# Fitting an antibody Fv to a mixed-charge site on a PAS domain protein

How do you bind a surface where carboxylates, a lysine and greasy side chains all lie close together? Charged groups need partners to make up for the water they lose, while the nonpolar patches beside them need a close fit. That is the problem posed by this PAS domain-containing protein from Rhodospirillales.

Target: MVMAALEGIPDEVCTEVSFFCDYWQRLKGEAFLPSCATLDPLDFFVYLSRVFIAEGRTVDDLRIRLAGTTYRELYGFEITAKRIAELIPFEKRQDLLSSYARCLEEKKPVYEVSTMTWRERGSEVTYERILLPFGSAEQGVERILGFAQFYDSDGRKLFS

Starting Fv: VH: QVQLVQSGSELKKPGASVRISCKASGYSFTALKINWVRQAPGQGLEWMGWIKANTGKPTYAQAFTGRFVFSLDTSVNTAYLQINSLEAGDTAVYYCARKVGPRSRTLTYWGQGTLVTVSS VL: QSALTQPPSASGSPGQSVTISCTGTSSDIGDDNSVSWYQQHPGSAPKLIIYEDSKRRSGVPDRFSGSKSGNTASLTVSGLQAEDEADYYCSSYLSEGTYVFGGGTKLTVL

The predicted pose of the binder on its target:
């Protein structure tokens, strides 16, 4: 399988994040950004529960357009149509909004490791997440494809 | 950018204590363990253990289960290594390091190192 | 004492190849143990160059290669250049997040 290094993305990411990096790079090809029209959830069906798609041009405008079922479980409610800024806890806003801002402004994939609360269990989970920008030279970034792999406190995979 | 920035060099006498800091940035501090690695002058690298940043629970390699204490201050995204009852043999460079993700296996990000010199 | 055995030194002339070995017990270097290699220049922190036995870190020249057979891992540096002069350490990832290191090899470019 073709492995392409992306600027700013570590080599030792999980297999699923690596899959999404390769997916994005294939769709981008020679273009400035992969177009939103090429983004097809059937291409990553087996991972769909851990995917989200956000739409917007600025951090304040980003809204969830599609969210896999894992996000409903973790948040305790359906997050579709919510603004990204509404979903981030106050104490994490500087770091996490900065990641979305970098993805929008630099028009490049962004990898991050962070935590969030599993609402129904009252416990924290760790995740590694890739944000992948879609759009065009004329419009800039219009959508962000997100995927996250989740782990418990012992490092065991969740929701796989 | 992930960065681990350590405190400056220390000169101490035997029997004293020292505390080295490792300030993390560019990621969510509580998401991953911080590892500590020792390198005595002219010697190889030696894994000392890690601390879980989300709980503050340390794990020490067998050789480091006495005078070495790992701790955290999550309000400033900083890990600490304290060495009590310093001995001349504690003279070394001490590194903090972390992995890429929860299941990755290699120490990829390293601090610049802190030299501790123990001399009478 | 290091758990992994490396030769203390190795040398080669510019353009030549040098192989550095790293040997452990079956519990330290086996099929399920991930071996990494680090390069360390004087005064600097170790820098990861090889992970998962044979994968090069992005930005590392393809003249660096790693392999593992039985309980021995090897780092080969081909086409030696002056900047390759450094200390080289192998490391093995054991279960539950623990690590062991080799004693290091000083590579001299003649």
């Amino acid at each position: 399988m073709v492995m392409a290094a992306l600027e700013g993305i570590p080599d030792e990411v999980c297999t699923e994040v690596s899959f999404f990096c390769d997916y994005w790079q294939r769709l981008k090809g020679e273009a400035f950004l992969p177009s939103c029209a090429t983004l097809d959830p059937l291409d990553f069906f087996v991972y769909l529960s851990r995917v989200f798609i956000a739409e917007g041009r600025t951090v304040d405008d980003l809204r969830i357009r599609l969210a896999g079922t894992t996000y409903r479980e973790l948040y305790g409610f359906e997050i579709t149509a919510k603004r990204i800024a509404e979903l981030i806890p106050f104490e994490k806003r500087q770091d996490l909004l900065s990641s979305y801002a970098r993805c929008l402004e630099e028009k490049k994939p962004v990898y991050e490791v962070s935590t969030m609360t599993w609402r129904e269990r009252g416990s924290e989970v760790t995740y590694e997440r890739i944000l992948l920008p879609f759009g065009s030279a004329e419009q800039g970034v219009e959508r962000i494809l997100g995927f996250a792999q989740f782990y418990d406190s012992d490092g065991r995979k969740l929701f796989s | 950018q992930v960065q681990l920035v350590q405190s400056g060099s220390e000169l101490k006498k035997p029997g004293a204590s020292v505390r080295i800091s490792c300030k993390a940035s560019g990621y969510s501090f509580t998401a991953l363990k911080i590892n500590w690695v020792r390198q005595a002058p002219g010697q190889g690298l030696e894994w000392m253990g890690w601390i879980k940043a989300n709980t503050g629970k340390p794990t020490y390699a067998q050789a480091f289960t006495g005078r070495f204490v790992f701790s955290l201050d999550t309000s400033v995204n900083t890990a600490y290594l304290q060495i009590n009852s310093l001995e001349a043999g504690d003279t070394a460079v001490y590194y903090c390091a972390r992995k890429v993700g929860p299941r990755s296996r290699t120490l990829t990000y390293w601090g610049q190192g802190t030299l501790v010199t123990v001399s009478s | 004492q290091s758990a992994l055995t490396q030769p203390p030194s190795a040398s080669g002339s510019p353009g030549q190849s040098v192989t550095i070995s790293c040997t452990g017990t079956s519990s330290d270097i086996g099929d399920d143990n991930s071996v990494s290699w680090y390069q360390q220049h004087p005064g600097s922190a170790p820098k990861l160059i090889i992970y998962e036995d044979s994968k090069r870190r992005s930005g590392v020249p393809d003249r660096f290669s790693g392999s593992k057979s039985g309980n021995t891992a090897s780092l080969t540096v081909s086409g030696l250049q002056a900047e390759d002069e450094a200390d080289y350490y192998c490391s093995s990832y054991l279960s539950e997040g623990t690590y062991v290191f080799g004693g290091g090899t000083k590579l001299t470019v003649l």

All structures and outcomes here come from computer prediction, with no experimental check. Numbering is sequential along each chain, so it differs from standard antibody schemes.

At the start, heavy Ser28, Ala31 and Leu32 cover the target's Val113 and Ser114, and heavy Lys52 pairs with its Asp154. Heavy CDR3 spans the target's Pro10, Glu12, Tyr111 and Tyr151, while the light chain meets Asp11 and Glu12. Each trial is compared with the parent sequence, meaning the best design up to that point.

## The strand face and the Asp11–Glu12 loop

Trial 1 is heavy S28G/L32G/P102K, and predicted affinity goes down sharply. In the parent sequence, these residues rest against the target's Ser114, Val113 and Tyr151, respectively, but the variant cannot be placed reliably. The glycines remove contact surface and losing proline may loosen CDR3, though the effects cannot be separated.

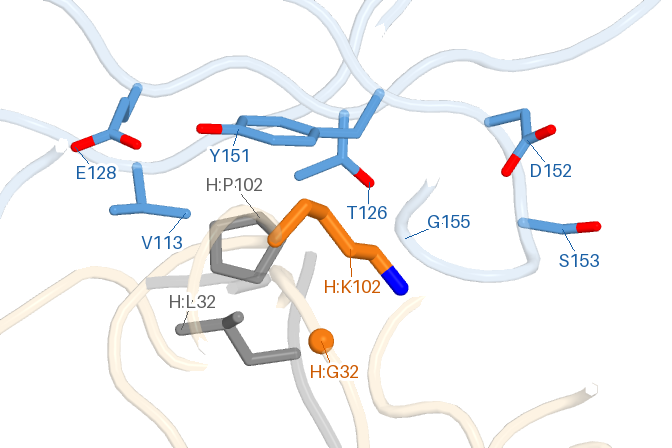
Heavy P102K and L32G near target Val113 and Tyr151, with old side chains gray, new ones orange and target residues blue. The close-ups each come from a single predicted structure, whose polar contacts are dashed; the text counts only contacts that most of the models share.

Carrying heavy T106K/Y109I and light S58R in trial 2, the binder forms a much weaker predicted interaction. Before the change, heavy Thr106 hydrogen-bonds to target Glu12, light Ser58 hydrogen-bonds to target Asp11, and heavy Tyr109 grazes target Pro10. Afterwards there is no dependable binding geometry. Positive charge looks attractive beside these acids, but long side chains may not fit where short hydroxyl-bearing ones do.

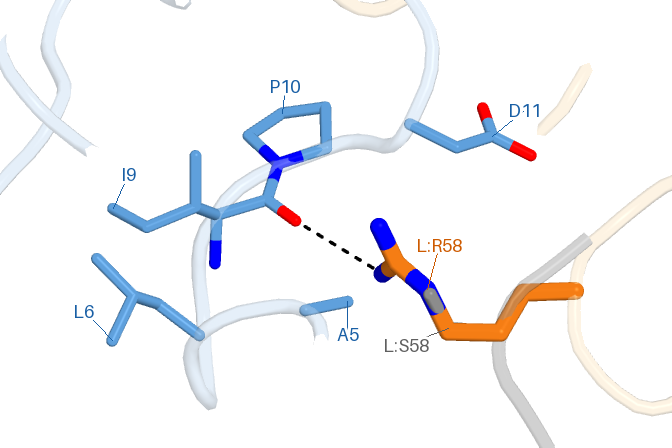
Light S58R near target Pro10 and Asp11.

Trial 3, heavy R103E with light R57K, produces tighter predicted binding. Heavy Arg103 simply leans on target Tyr151. Glutamate hydrogen-bonds to that tyrosine, touches target Cys14 and forms a salt bridge with target Lys157, although it also approaches the like-charged Glu16. Light Arg57 only brushes target Asp11, whereas lysine forms salt bridges with both Asp11 and Glu12.

Around target Glu12, heavy Thr108 gains a hydrogen bond, heavy Ser104 and Arg105 lose their hold, and an unfavorable approach by light Glu52 disappears. Better charge pairing probably explains the gain, and both mutations enter the parent sequence.

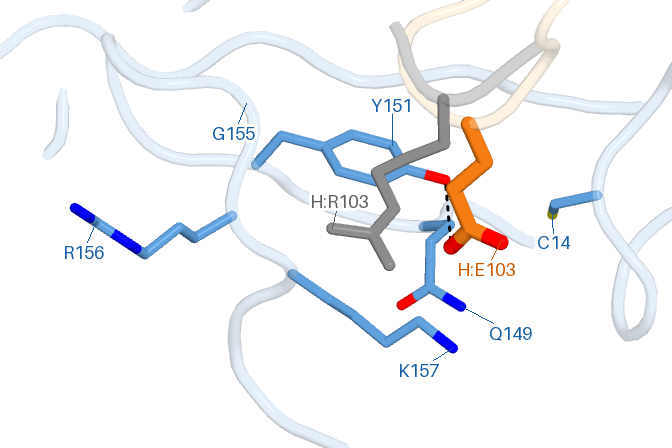
Heavy R103E among target Cys14, Tyr151 and Lys157.

In trial 4, predicted affinity for heavy Y27E/T106N with light S58V goes down. Valine has no hydroxyl, and the hydrogen bonds from light Ser58 to target Asp11 vanish. Heavy positions 27 and 106 are marginal contacts at most, before and after. The Fv also shifts, gaining contacts with target Val113 while heavy Lys52 trades target Asp154 for Glu124. Those replacements apparently do not cover the losses.

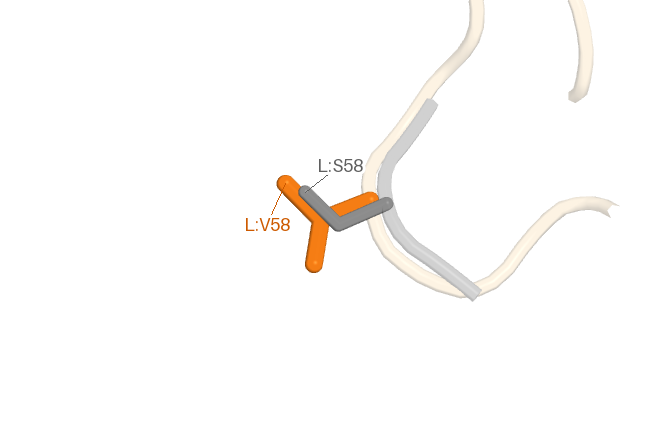
Light S58V, with the earlier binder overlaid on the variant's pose and no target residue near enough to draw.

With heavy K33R and light Y51W/K55R in trial 5, the modelled interaction is stronger than that of the parent sequence. Light Trp51 lies against target Asp11 and Glu12 as tyrosine does, but gives up a hydrogen bond to the Asp11 backbone. Heavy Arg33 just reaches target Asp154, and light position 55 has no lasting contact either way. The larger ring may cover the loop better, but the contacts do not clearly explain the gain. All three mutations carry forward.

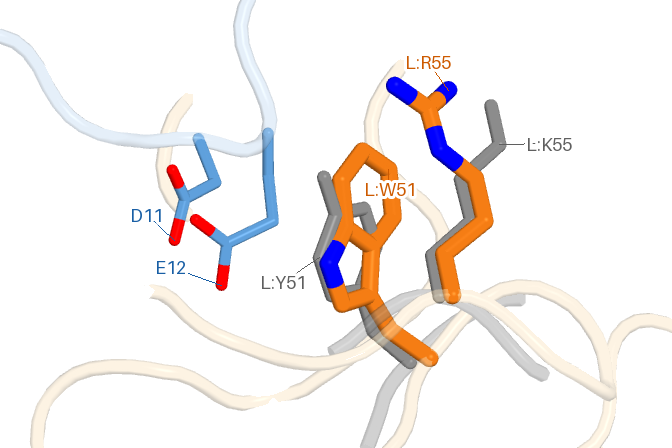
Light Y51W and K55R, shown with target Asp11 and Glu12.

## Heavy CDR3 and its supporting residues

Heavy S104R/R105K with light D28E, trial 6, gives tighter computed binding. Heavy Ser104 hardly reaches target Glu12. Arginine extends along Glu12 and Cys14, hydrogen-bonding to the target's Val13 backbone and to Thr15. Next door, heavy Glu103 exchanges its hydrogen bond to Tyr151 for bonds to the side chain and backbone of Thr15.

Heavy position 105 and light position 28 make no persistent target contact before or after, so Arg104 is the likeliest contributor, though it is not tested alone. All three join the parent sequence.

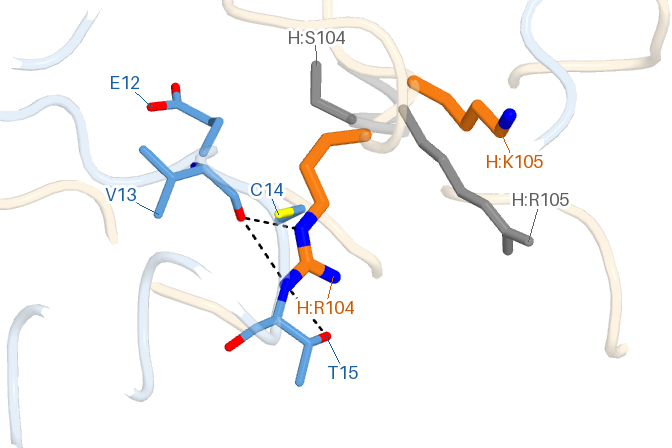
Heavy S104R and R105K, shown with target Glu12, Val13, Cys14 and Thr15.

Trial 7 brings heavy R33L/Y109I, and predicted affinity falls steeply. No trustworthy complex emerges, yet in the current parent sequence heavy Arg33 has no stable target contact and Tyr109 only skims target Pro10. Direct contacts do not explain this. One or both residues may help hold CDR3 in shape.

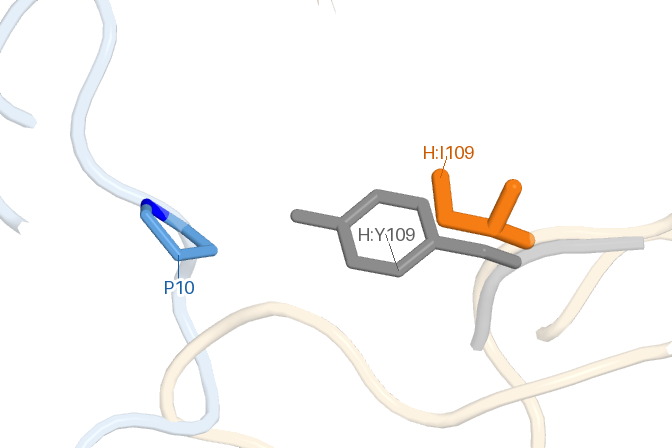
Heavy Y109I near target Pro10, with the variant overlaid on the earlier pose.

Carrying heavy L32N/E103M/T108D in trial 8, the binder is predicted to interact far more weakly. Heavy Met103 finds target Val113, Thr126 and Tyr151, but lacks glutamate's bonds to Thr15 and Lys157. Heavy Asp108 puts a negative charge beside target Glu12, where threonine offers a hydrogen bond, and heavy Asn32 keeps little of leucine's contact with Val113. The Fv moves and loses the salt bridge to target Asp154. New nonpolar contact seems a poor trade for these matched polar partners.

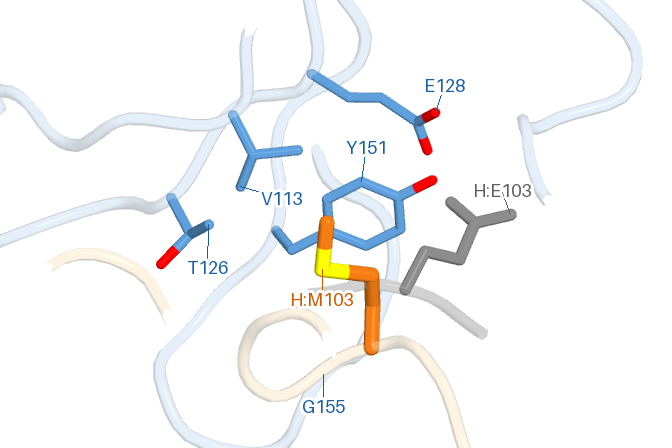
Heavy E103M near target Val113, Thr126 and Tyr151, with the earlier binder overlaid on the variant's pose.

Trial 9, heavy P102I/R104L/Y109I, produces much looser predicted binding, with no credible placement on the target. Leucine cannot supply the hydrogen bonds from heavy Arg104 to target Val13 and Thr15, and isoleucine lacks the backbone constraint of proline beside target Tyr151. Y109I is also shared with the large losses in trials 2 and 7, so any of the three could be responsible.

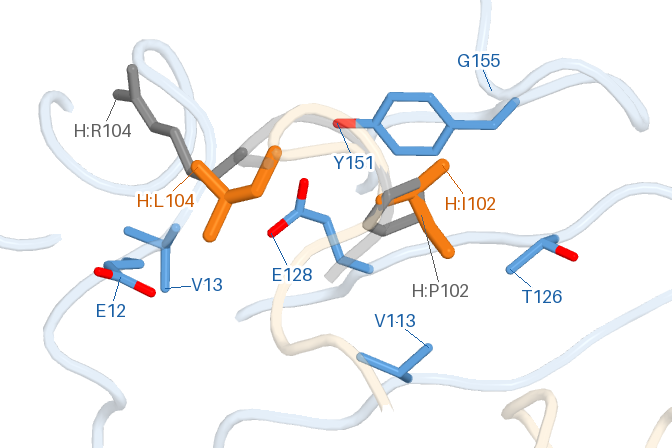
Heavy P102I and R104L near target Glu12, Val13 and Tyr151.

For heavy V100R/P102I/E103H in trial 10, expected affinity drops a long way. Heavy Val100 normally nestles among target Pro10, Glu12 and Tyr111, where arginine may be too large. The proline against Tyr151 goes too, as does the negative charge facing Lys157. These explanations are tentative because the variant's position is unresolved.

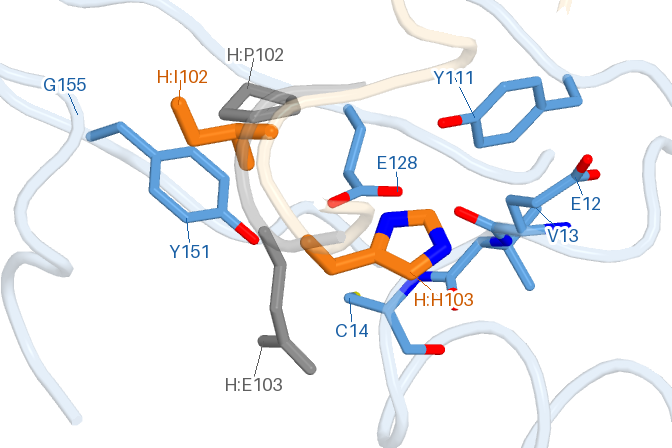
Heavy E103H and P102I near target Cys14, Tyr111 and Tyr151, with the variant overlaid on the earlier pose.

With heavy L32I/G101R and light S58Y in trial 11, the modelled interaction is far weaker than that of the parent sequence, and docking becomes uncertain. Heavy Gly101 lies at the edge of contact with target Tyr111 and Val113, perhaps with no room for arginine. Isoleucine changes the shape presented to Val113. Tyrosine keeps a hydroxyl at light position 58, but probably holds it too far out to copy serine's bond to target Asp11.

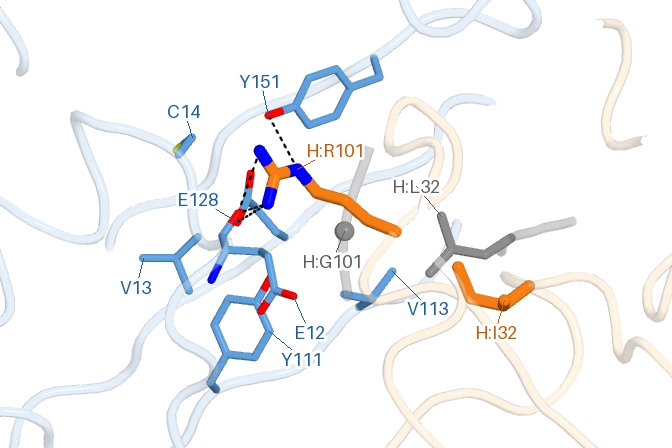
Heavy G101R and L32I near target Tyr111, Val113 and Tyr151.

## Light CDR2 and the heavy-chain loops

Trial 12 combines heavy E103D with light E28D/K57R and produces looser predicted binding. Every charge is conserved, which makes this a useful comparison. Heavy Asp103 keeps the salt bridge to target Lys157 and avoids Glu16, but the shorter side chain loses the hydrogen bonds to Thr15. Light Arg57 pairs with target Glu12 but not Asp11, and light position 28 stays out of contact. Reach and shape appear to matter alongside charge.

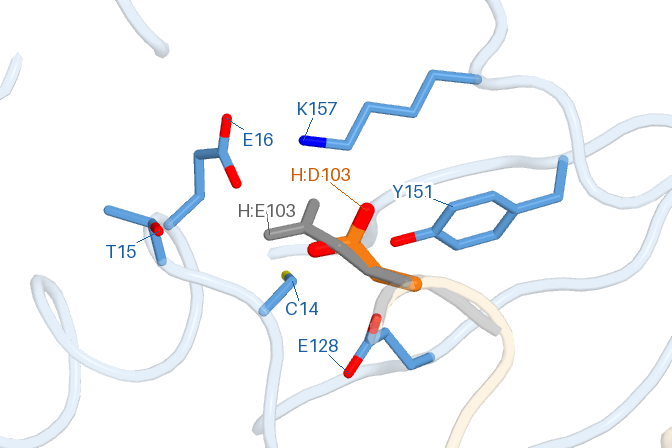
Heavy E103D near target Thr15, Glu16 and Lys157.

In trial 13, predicted affinity for heavy E103R/R104H with light K57R goes down sharply, and no reliable complex forms. Heavy position 103 now brings positive charge toward target Lys157, while histidine probably cannot span Glu12 to Thr15 as heavy Arg104 does. Light Lys57, the partner of both loop acids, is also gone. K57R still allows a defined pose in trial 12, so the heavy mutations likely contribute.

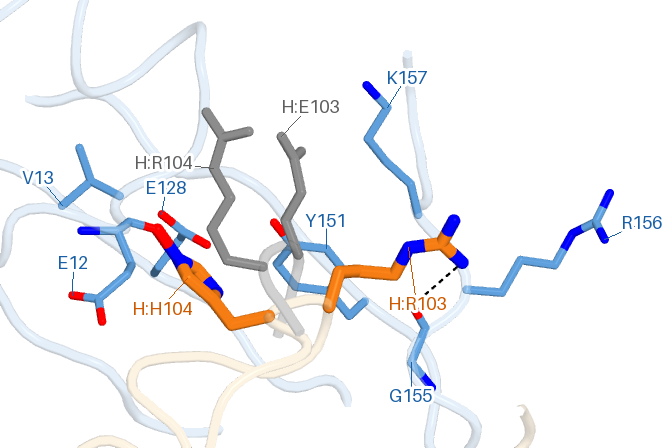
Heavy E103R and R104H near target Glu12, Tyr151 and Lys157.

Carrying heavy R104N/Y109P and light K57R in trial 14, the binder forms a much weaker computed interaction, without a settled orientation. Asparagine can hydrogen-bond, but may be too short to reach the target's Val13 and Thr15. Proline at heavy position 109 could distort the base of CDR3, on top of any cost from replacing light Lys57.

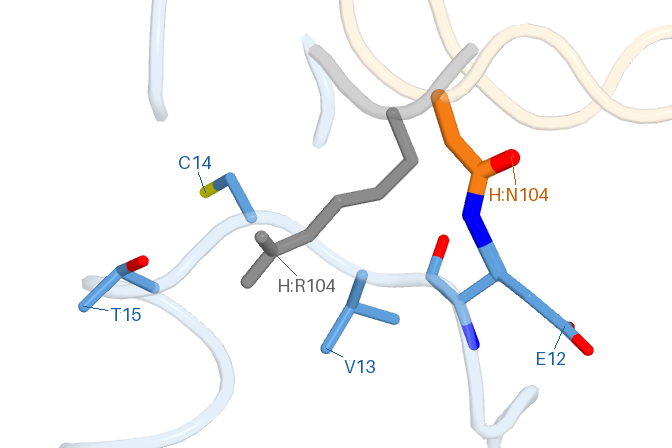
Heavy R104N beside target Glu12, Val13, Cys14 and Thr15.

Trial 15, heavy T30Y/V100L with light K57R, gives far looser predicted binding and no well-defined complex. Heavy Thr30 makes only glancing contact with target Thr115, and tyrosine adds considerable bulk there. Leucine, like arginine earlier, may overfill the space heavy Val100 occupies by target Pro10 and Tyr111. Neither change is separated from the loss of light Lys57.

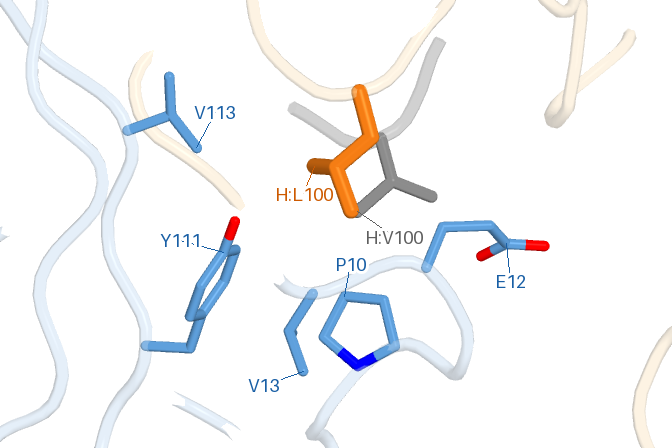
Heavy V100L near target Pro10, Glu12 and Tyr111.

For heavy G101F/R104Y with light K57R in trial 16, predicted affinity goes down greatly, and the Fv cannot be positioned with confidence. Phenylalanine may crowd target Tyr111 and Val113, while tyrosine is unlikely to reproduce the hydrogen bonds of heavy Arg104. K57R again complicates the attribution.

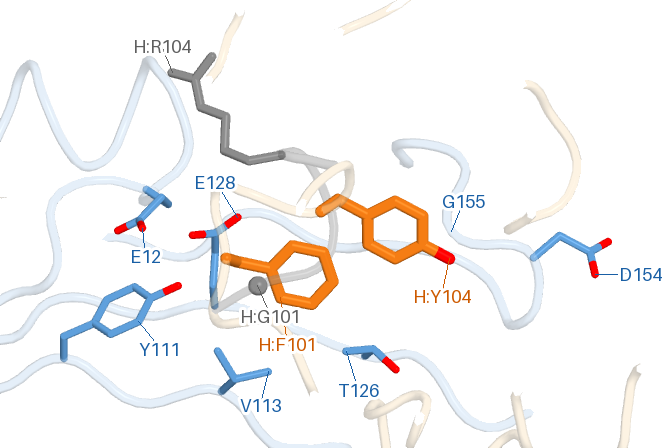
Heavy R104Y and G101F near target Glu12, Tyr111 and Val113, with the variant overlaid on the earlier pose.

## The interface as a whole

The best design is the one from trial 6, with heavy K33R/R103E/S104R/R105K and light D28E/Y51W/K55R/R57K. Its interface is modelled with confidence, and it is predicted to bind far better than the start.

Final Fv: VH: QVQLVQSGSELKKPGASVRISCKASGYSFTALRINWVRQAPGQGLEWMGWIKANTGKPTYAQAFTGRFVFSLDTSVNTAYLQINSLEAGDTAVYYCARKVGPERKTLTYWGQGTLVTVSS VL: QSALTQPPSASGSPGQSVTISCTGTSSEIGDDNSVSWYQQHPGSAPKLIIWEDSRRKSGVPDRFSGSKSGNTASLTVSGLQAEDEADYYCSSYLSEGTYVFGGGTKLTVL

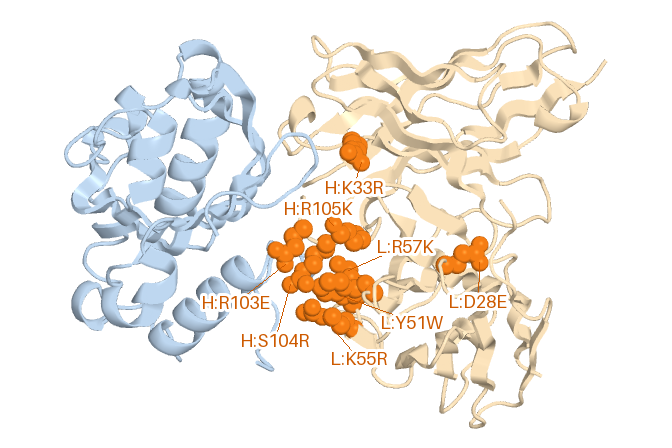
The whole final complex, with the target pale blue, the binder pale orange and side chains that differ from the start shown as orange spheres.

Every trial changes several residues, so the preferences at individual positions are inferences. Around the target's Asp11 and Glu12, the predictions favor lysine at light 57, small hydroxyl-bearing residues at light 58 and heavy 108, and an aromatic ring at light 51, with tryptophan in the best design. Along the target's Val13 to Thr15, they favor the long hydrogen-bond donor Arg104 on the heavy chain. Beside it, heavy Glu103 has the charge for target Lys157 and the reach for Thr15.

The remaining surface appears to want a close fit: heavy Val100 against target Pro10 and Tyr111, Pro102 against Tyr151, and Ser28, Ala31 and Leu32 over Val113 and Ser114. Heavy Lys52 supplies the positive partner for target Asp154.

The predictions argue against adding bulk at heavy 100 or 101 or at light 58, placing an acid against target Glu12, and shortening or neutralizing heavy 103 and 104. They also favor keeping heavy Tyr109 despite its slight contact, since every variant that replaces it is predicted to bind far worse.